Biochemist: The target is large subunit ribosomal protein L7A from Eubacteriales.

Target sequence: MSGKLPNKKIVGAKQTLKALKQATAKIVYVAKDADKKVTQPIIDLCNEAKVELVIVESMQELGRLCGIDVGASAACILKD

Starting nanobody, numbered sequentially along the chain: EVQLQASGGGFVQPGGSLRLSCAASGATDDIYYQGWFRQAPGKEREFVSAISVDNDDIHYYADSVKGRFTISRDNSKNTVYLQMNSLRAEDTATYYCAWFDDGIDYGGGGYWGQGTQVTVSS

Co-folded model of the target and the binder:
Amino acid sequence: MSGKLPNKKIVGAKQTLKALKQATAKIVYVAKDADKKVTQPIIDLCNEAKVELVIVESMQELGRLCGIDVGASAACILKD
Amino acid sequence: EVQLQASGGGFVQPGGSLRLSCAASGATDDIYYQGWFRQAPGKEREFVSAISVDNDDIHYYADSVKGRFTISRDNSKNTVYLQMNSLRAEDTATYYCAWFDDGIDYGGGGYWGQGTQVTVSS
């Protein structure tokens, strides 16, 4: 029932990529089984910007960690 | 521009069934899910069910409806259905269909239809 990620989070691949482009993402999470077309741009930008990247085993697990009702492909924790 | 049209609501006795439909028009980008939310008077909107746009085998249900409701999609992928069986009084709500990404909680992209009323009463 409880998610493990802090409340200062952004859920979703589109919003995570936006946070990366705005340099507001502190830690990024991507699901290993998500569509690579969706996750690869996020992974690439994390590497380029030296943002910590955590791989989660499945979209179902990441959705659970985020406290949402569906699977999530990506999420991030925002900088202070 | 995406336009979503939900239909199929009505009055039904407890234990009855209804089938909701949500037809969409327009092109969509960055949408991962099609699904249903509902809102009873004086309550917050709540998630009901969703199906992945890329894989019909990937679907989700709220605990309160699991085993009673079934989400599906037609062959054209333009229409999403919600088959509601074993209806209960607490299922009474306005049902909304949506096309949305995996950021449904905050600021995520999404398109919402007008609701259709479902009333379960003896």
């Amino acid at each position: 029932m409880s998610g493990k990620l802090p409340n200062k989070k952004i859920v979703g691949a589109k919003q995570t990529l936006k946070a990366l482009k705005q340099a507001t993402a502190k830690i990024v999470y991507v699901a290993k089984d998500a569509d690579k077309k969706v996750t690869q741009p996020i992974i690439d930008l994390c590497n380029e910007a030296k943002v910590e990247l955590v791989i989660v085993e499945s979209m179902q697990e990441l959705g659970r960690l985020c406290g949402i009702d569906v699977g999530a492909s990506a999420a991030c924790i925002l900088k202070d | 521009e995406v336009q979503l049209q939900a239909s199929g609501g009505g009055f039904v006795q407890p234990g009855g069934s209804l089938r909701l439909s949500c037809a969409a028009s327009g092109a969509t980008d960055d949408i991962y899910y099609q699904g249903w939310f509902r809102q009873a008077p004086g309550k917050e909107r709540e998630f009901v069910s969703a199906i992945s746009v890329d894989n019909d085998d990937i679907h989700y249900y709220a605990d309160s409806v699991k085993g009673r409701f079934t989400i599906s999609r037609d062959n054209s992928k333009n229409t999403v259905y919600l088959q509601m069986n074993s209806l209960r009084a607490e299922d009474t709500a306005t049902y909304y269909c949506a096309w949305f990404d995996d950021g449904i909680d905050y600021g995520g992209g999404g398109y919402w239809g007008q609701g259709t009323q479902v009333t379960v009463s003896s």

Structural biologist: Every structure and effect on binding here comes from computation rather than experiment.

Biochemist: The first step combines S52->N, F100->R and G108->D in the binder. S52 has no regular contact, while F100 grazes target V70 and G108 grazes target Q15. Would binding get stronger?

Structural biologist: No, it is predicted to weaken greatly, with no reliable binding mode. A charge beside hydrophobic V70 may be unwelcome, but the three effects can't be separated.

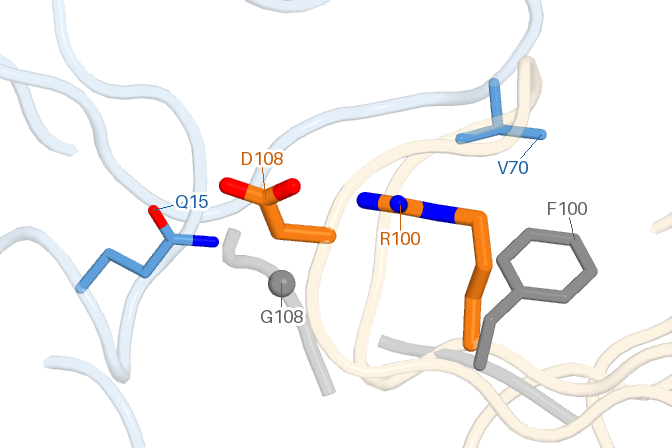
G108->D and F100->R overlaid near target Q15 and V70, with old side chains gray, new ones orange and target residues blue. Each close-up shows one of several predicted models, with close polar atoms joined by dashes; only those that persist from model to model count as bonds in the text.

Biochemist: In CDR1, Y33 rests against target V70 and hydrogen-bonds to the target's G71 backbone. Does Y33->I undermine what the parent, our best design so far, does well?

Structural biologist: Yes, severely: the prediction no longer places the binder with confidence. Isoleucine is hydrophobic, but probably misses tyrosine's reach and hydrogen-bonding hydroxyl.

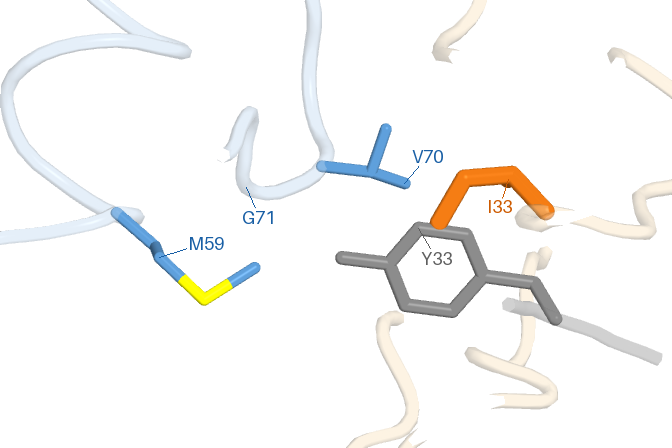
Y33->I beside target M59, V70 and G71.

Biochemist: Binder D30 contacts target K14, and G103 brushes V11, G12 and Q15. D102, in CDR3, lies against target G12 and A72 and hydrogen-bonds to S73 and the A13 and S73 backbones. What is the impact of D30->V, D102->N and G103->K?

Structural biologist: Strongly negative, most likely, with no dependable predicted complex. Asparagine lacks aspartate's charge and accepts backbone hydrogen bonds less well, though either other substitution could be responsible.

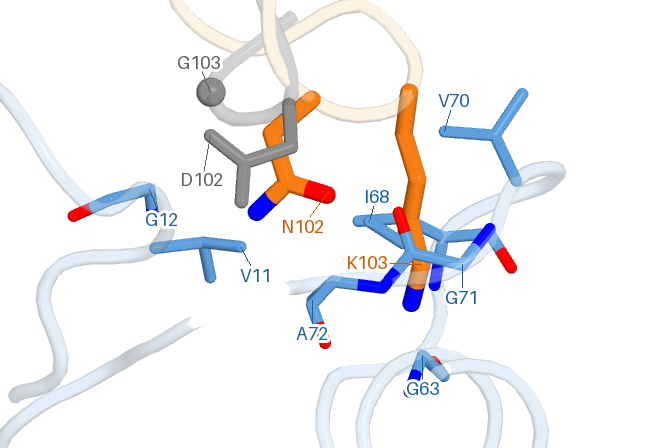
D102->N and G103->K overlaid near target V11, G12 and A72.

Biochemist: Binder D105, also in CDR3, has no lasting contact. How does D105->N fare against the parent?

Structural biologist: It fares better in the prediction and becomes the parent. N105 makes no lasting contact either, but neighboring Y106 now meets target K9. Removing the charge may let the loop settle differently.

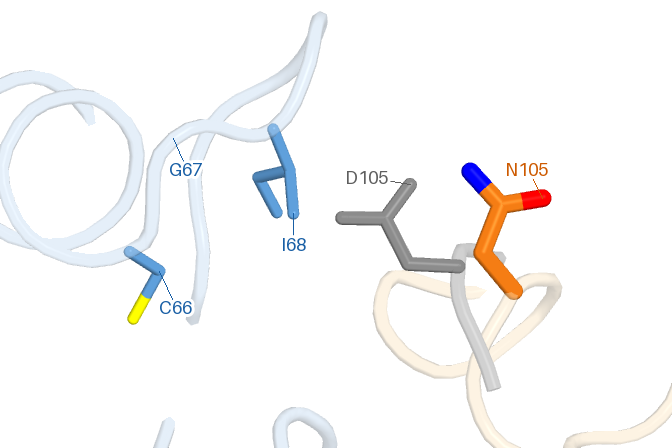
D105->N near target C66, G67 and I68.

Biochemist: Binder Y32 leans on target V38, Y33 on V70 and G71, and D102 on G12, A72 and S73, while G103 skims the target. With Y32->I, Y33->G, D102->Y and G103->A, would binding strengthen?

Structural biologist: No, predicted binding falls sharply and the placement becomes uncertain. Losing the Y33 ring might suffice, given Y33->I, but several contacts change together.

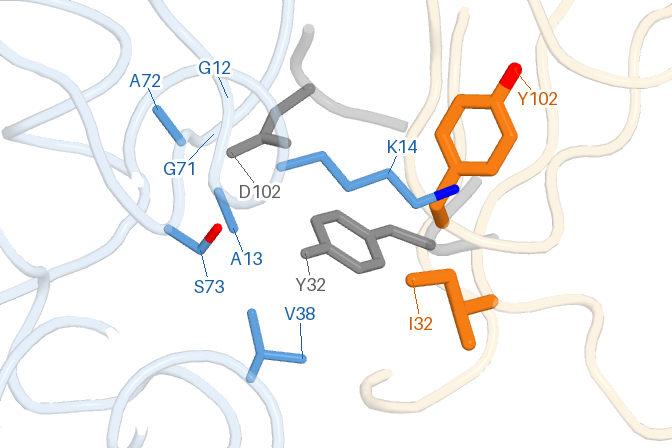
D102->Y and Y32->I overlaid near target G12, V38 and S73.

Biochemist: Binder D29 has no stable partner, A50 grazes target V70, and Y106 lies along target K9, I10 and V11. Do D29->K, A50->K and Y106->H undermine the parent?

Structural biologist: Yes, heavily, and no convincing complex is predicted. A long, charged lysine could crowd V70, and histidine offers less hydrophobic surface, but neither is tested alone.

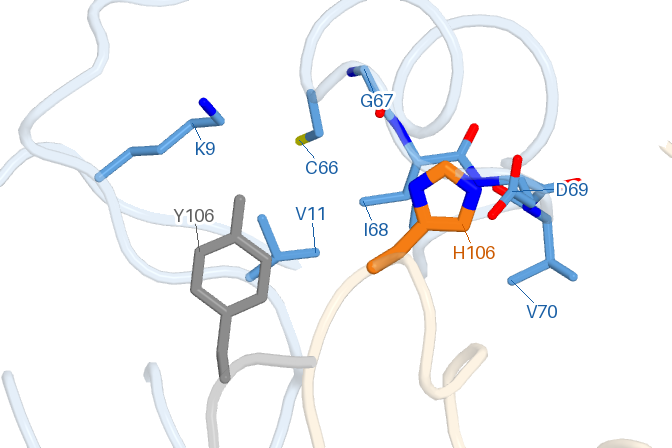
Y106->H overlaid near target K9, V11 and I68.

Biochemist: Binder F100 now sits against target V70. How would you describe the impact of F100->P?

Structural biologist: Very negative, most likely; the model finds no trustworthy arrangement. Proline removes the aromatic ring and restricts the backbone at the base of CDR3, which may misposition the loop.

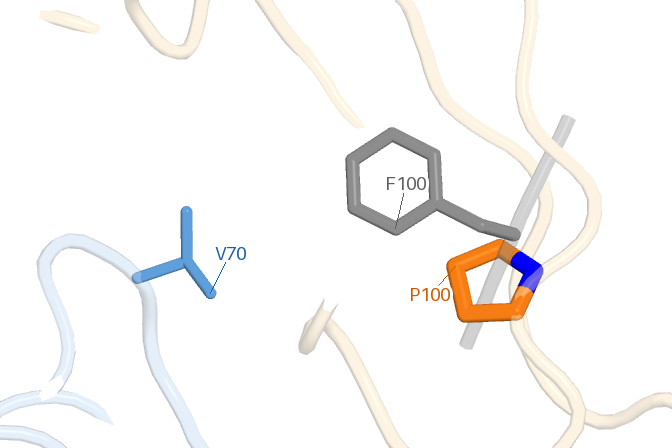
F100->P beside target V70.

Biochemist: Take D29->W, Y33->D and D102->S. Binder D29 is free, Y33 engages target V70 and G71, and D102 hydrogen-bonds to target S73. How does this variant fare?

Structural biologist: Far worse, by prediction, without a well-defined binding mode. Aspartate is a poor replacement for a ring against valine, and serine may be too short at 102. Their shares are unknown.

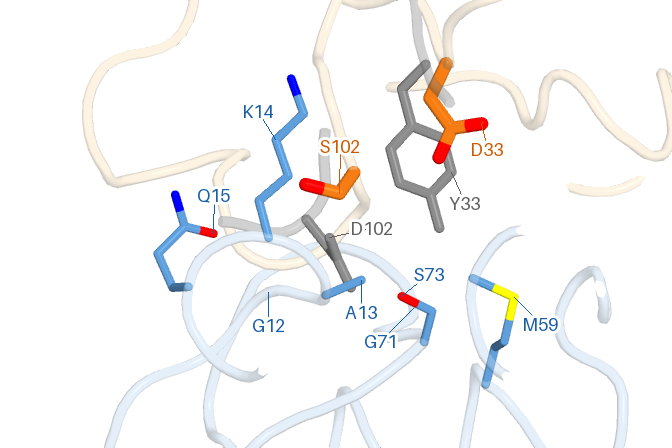
D102->S and Y33->D overlaid near target G12, G71 and S73.

Biochemist: Binder D101 lightly touches target K14, D102 bonds to S73, and Y106 covers K9 through V11. If the binder carried D101->N, D102->G and Y106->F, would binding get stronger?

Structural biologist: No, it is expected to weaken drastically, leaving no credible pose. Glycine cannot supply D102's side-chain hydrogen bonds, a plausible cause, although the milder substitutions may contribute.

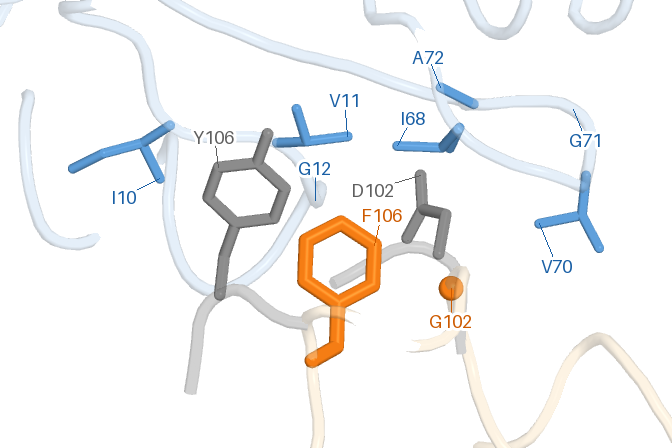
D102->G and Y106->F overlaid near target V11, G12 and A72.

Biochemist: Binder Q34, D54 and I104 all lack steady contacts. Do Q34->M, D54->Y and I104->G undermine the parent?

Structural biologist: No, they are predicted to build on it, and all three are kept. Y54, in CDR2, settles against target D35 and V38, G104 grazes I68, and M34 makes no regular contact. Binder Y32 adds a hydrogen bond to the target's D35 backbone and contact with M59, while binder D101 bonds to Q15. Replacing an acid with a ring near acidic D35 plausibly helps, though the credit belongs to the set.

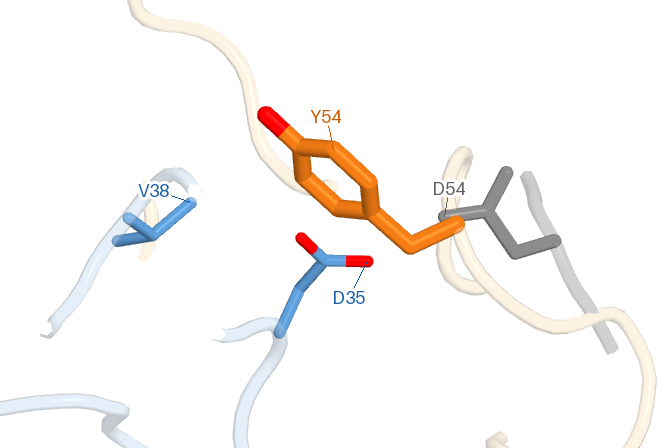
D54->Y beside target D35 and V38.

Biochemist: Binder D30 now forms a salt bridge with target K14, and D102 bonds to A13 and S73. G107's backbone bonds to target Q15, and G108 is free. What is the impact of D30->Y, D102->L, G107->S and G108->T?

Structural biologist: Strongly negative, most likely, with the predicted docking unresolved. Tyrosine cannot keep the salt bridge, nor leucine the side-chain hydrogen bonds, and either loss could matter.

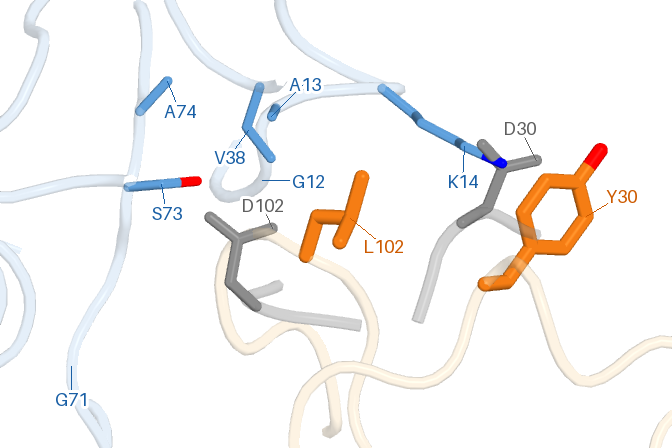
D102->L and D30->Y beside target A13, K14 and S73.

Biochemist: Binder Y32 contacts target D35, V38 and M59, G107 bonds to Q15, and G108 has no partner. How do Y32->K, G107->Y and G108->E fare?

Structural biologist: Much worse in the prediction. None of the new residues holds a contact, and binder Y54 loses D35 and V38. The Y32 ring may support that whole patch, though it isn't changed alone here.

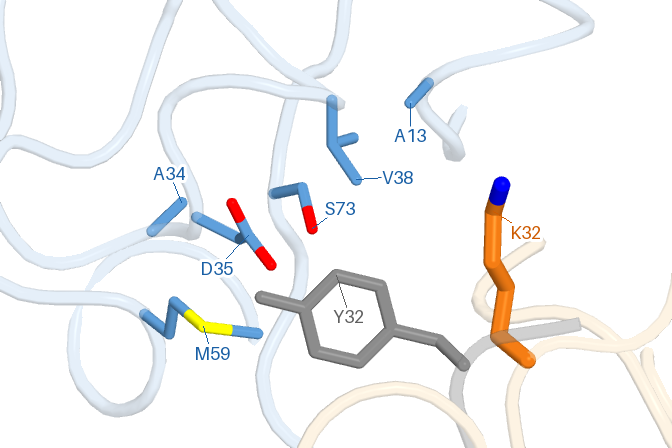
Y32->K near target D35, V38 and M59.

Biochemist: Binder Y54 rests on target D35 and V38. Would Y54->H strengthen binding?

Structural biologist: No, it is predicted to weaken. Histidine still touches D35 and gains a hydrogen bond to it, but loses V38. Covering that hydrophobic side chain seems worth more than the added polar contact.

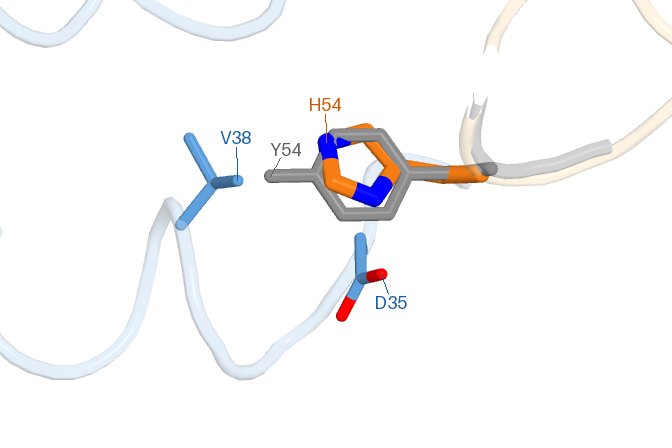
Y54->H beside target D35 and V38.

Biochemist: Consider D57->N, G107->E, G108->E and G109->N. Of these binder positions, only G107 has a steady contact, its backbone bond to target Q15. Do they undermine the parent?

Structural biologist: No, the prediction improves, and all four carry forward. The bond from 107 disappears and only N109 grazes Q15, but binder Y106 now hydrogen-bonds to target D69, including its backbone. Replacing three glycines may reshape CDR3, though no single substitution can be credited.

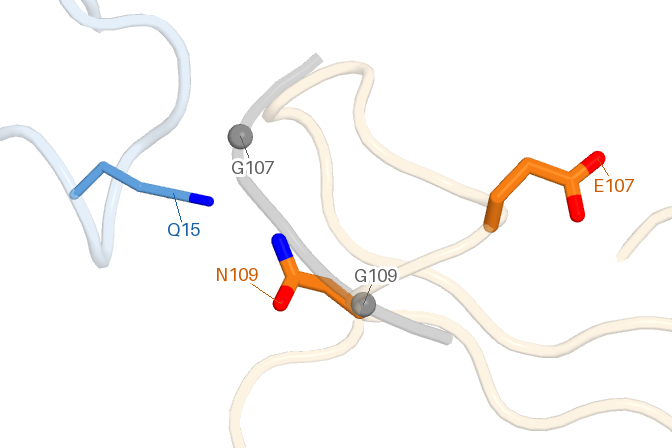
G107->E and G109->N near target Q15, with the earlier binder overlaid.

Biochemist: Binder G103 skims target V11, G12 and Q15. How would you describe the impact of G103->S?

Structural biologist: Positive, most likely, so this becomes the parent. Serine adds a light touch on target I68, yet binder F100 loosens from V70 and Y106 loses its bond to the D69 backbone. The contacts don't explain the predicted gain.

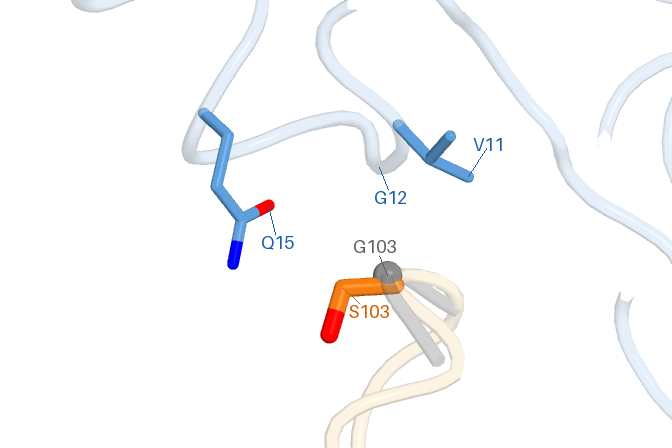
G103->S beside target V11, G12 and Q15.

Biochemist: In this parent, binder Y33 still lies on target V70 and bonds to the G71 backbone. How does Y33->I fare here?

Structural biologist: Far worse again, with no secure placement predicted. The gains elsewhere apparently cannot compensate for that ring and hydroxyl.

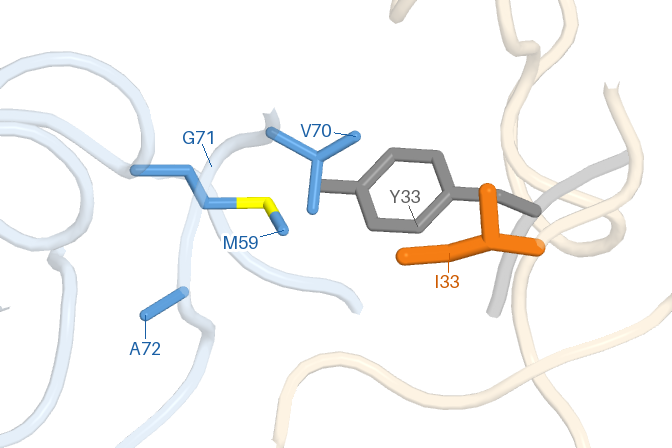
Y33->I beside target V70, G71 and A72.

Biochemist: Binder Y32 bonds to the target's D35 backbone and touches V38, M59 and S73. Would Y32->R make binding stronger?

Structural biologist: No, it would be much weaker, according to the model. Arginine keeps only V38. Binder F100 regains V70, but Y54 loses D35 and V38, as it does in the variant with lysine at 32. This single substitution suggests that Y32 helps hold Y54's patch in place.

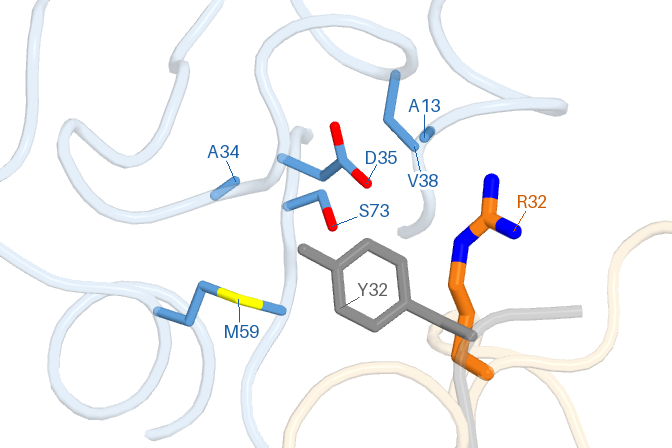
Y32->R near target D35, V38, M59 and S73.

Biochemist: Binder Y33 engages target V70 and G71, A50 and F100 graze V70, and Y106 bonds to D69. Do Y33->A, A50->T, F100->E and Y106->P undermine the parent?

Structural biologist: Yes, severely; the predicted complex is no longer reliable. Three aromatic rings vanish and a charge arrives near V70. Losing Y33 could be enough, but the causes are entangled.

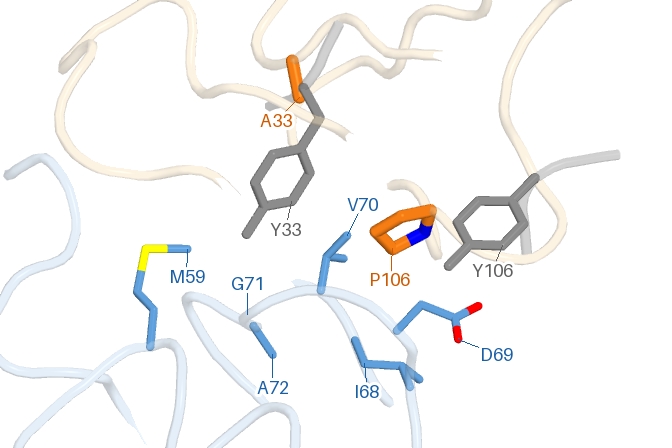
Y33->A and Y106->P overlaid near target D69, V70 and G71.

Biochemist: Binder G104 just brushes target I68. What is the impact of G104->I, which restores the starting residue?

Structural biologist: Strongly negative, most likely, even though isoleucine is modelled against target V11 and I68. The added contacts don't account for that. This version of CDR3 may need glycine's small size or backbone freedom.

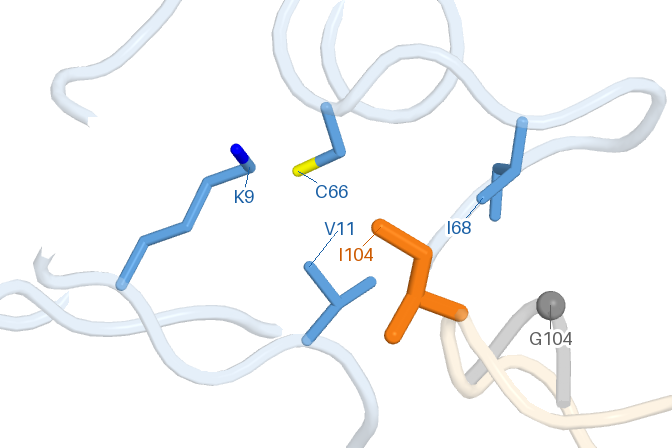
G104->I beside target V11 and I68.

Biochemist: Which design comes out best overall?

Structural biologist: The one made by G103->S, which also carries Q34->M, D54->Y, D57->N, I104->G, D105->N, G107->E, G108->E and G109->N. Its predicted binding is far better than the starting design's, and its interface is modelled with confidence.

Its sequence: EVQLQASGGGFVQPGGSLRLSCAASGATDDIYYMGWFRQAPGKEREFVSAISVYNDNIHYYADSVKGRFTISRDNSKNTVYLQMNSLRAEDTATYYCAWFDDSGNYEENGYWGQGTQVTVSS

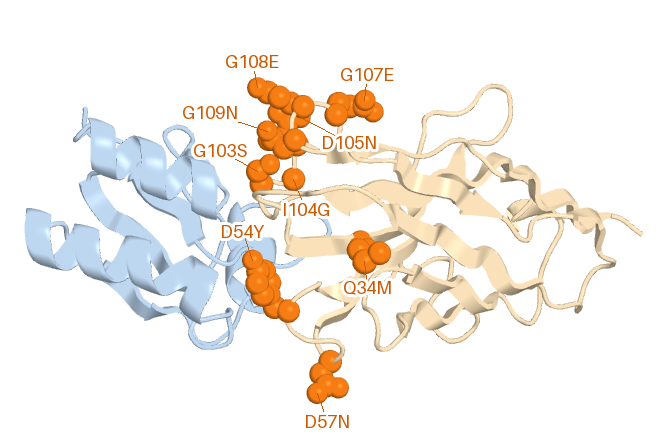
The final complex, with the target pale blue, the binder pale orange and side chains that differ from the start as orange spheres.

Biochemist: So what does this target want from a binder?

Structural biologist: The predictions favor aromatic side chains around the target's D69 to G71 loop. Binder Y33 and framework Y60 each cover V70 and hydrogen-bond to the G71 backbone, and framework F47 lies against D69 and V70. Of these, only Y33 is varied, and every replacement comes with a large predicted loss.

They also favor tyrosines at binder 32 and 54, which together cover target D35 and V38, with Y32 reaching M59 and S73. Polar contacts complete the interface: binder D30 pairs with target K14, D101 bonds to Q15, Y106 to D69, and D102 to S73 and the A13 backbone. Every variant lacking D102 fares far worse in the predictions, though always alongside other substitutions.

Within CDR3, the predictions prefer a small serine at 103, glycine at 104 and neutral asparagine at 105, so residues with little direct contact deserve attention too. They argue against a positive charge at 32, losing the ring at 33, proline at 100, isoleucine at 104, and trading Y54's hydrophobic contact for a hydrogen bond.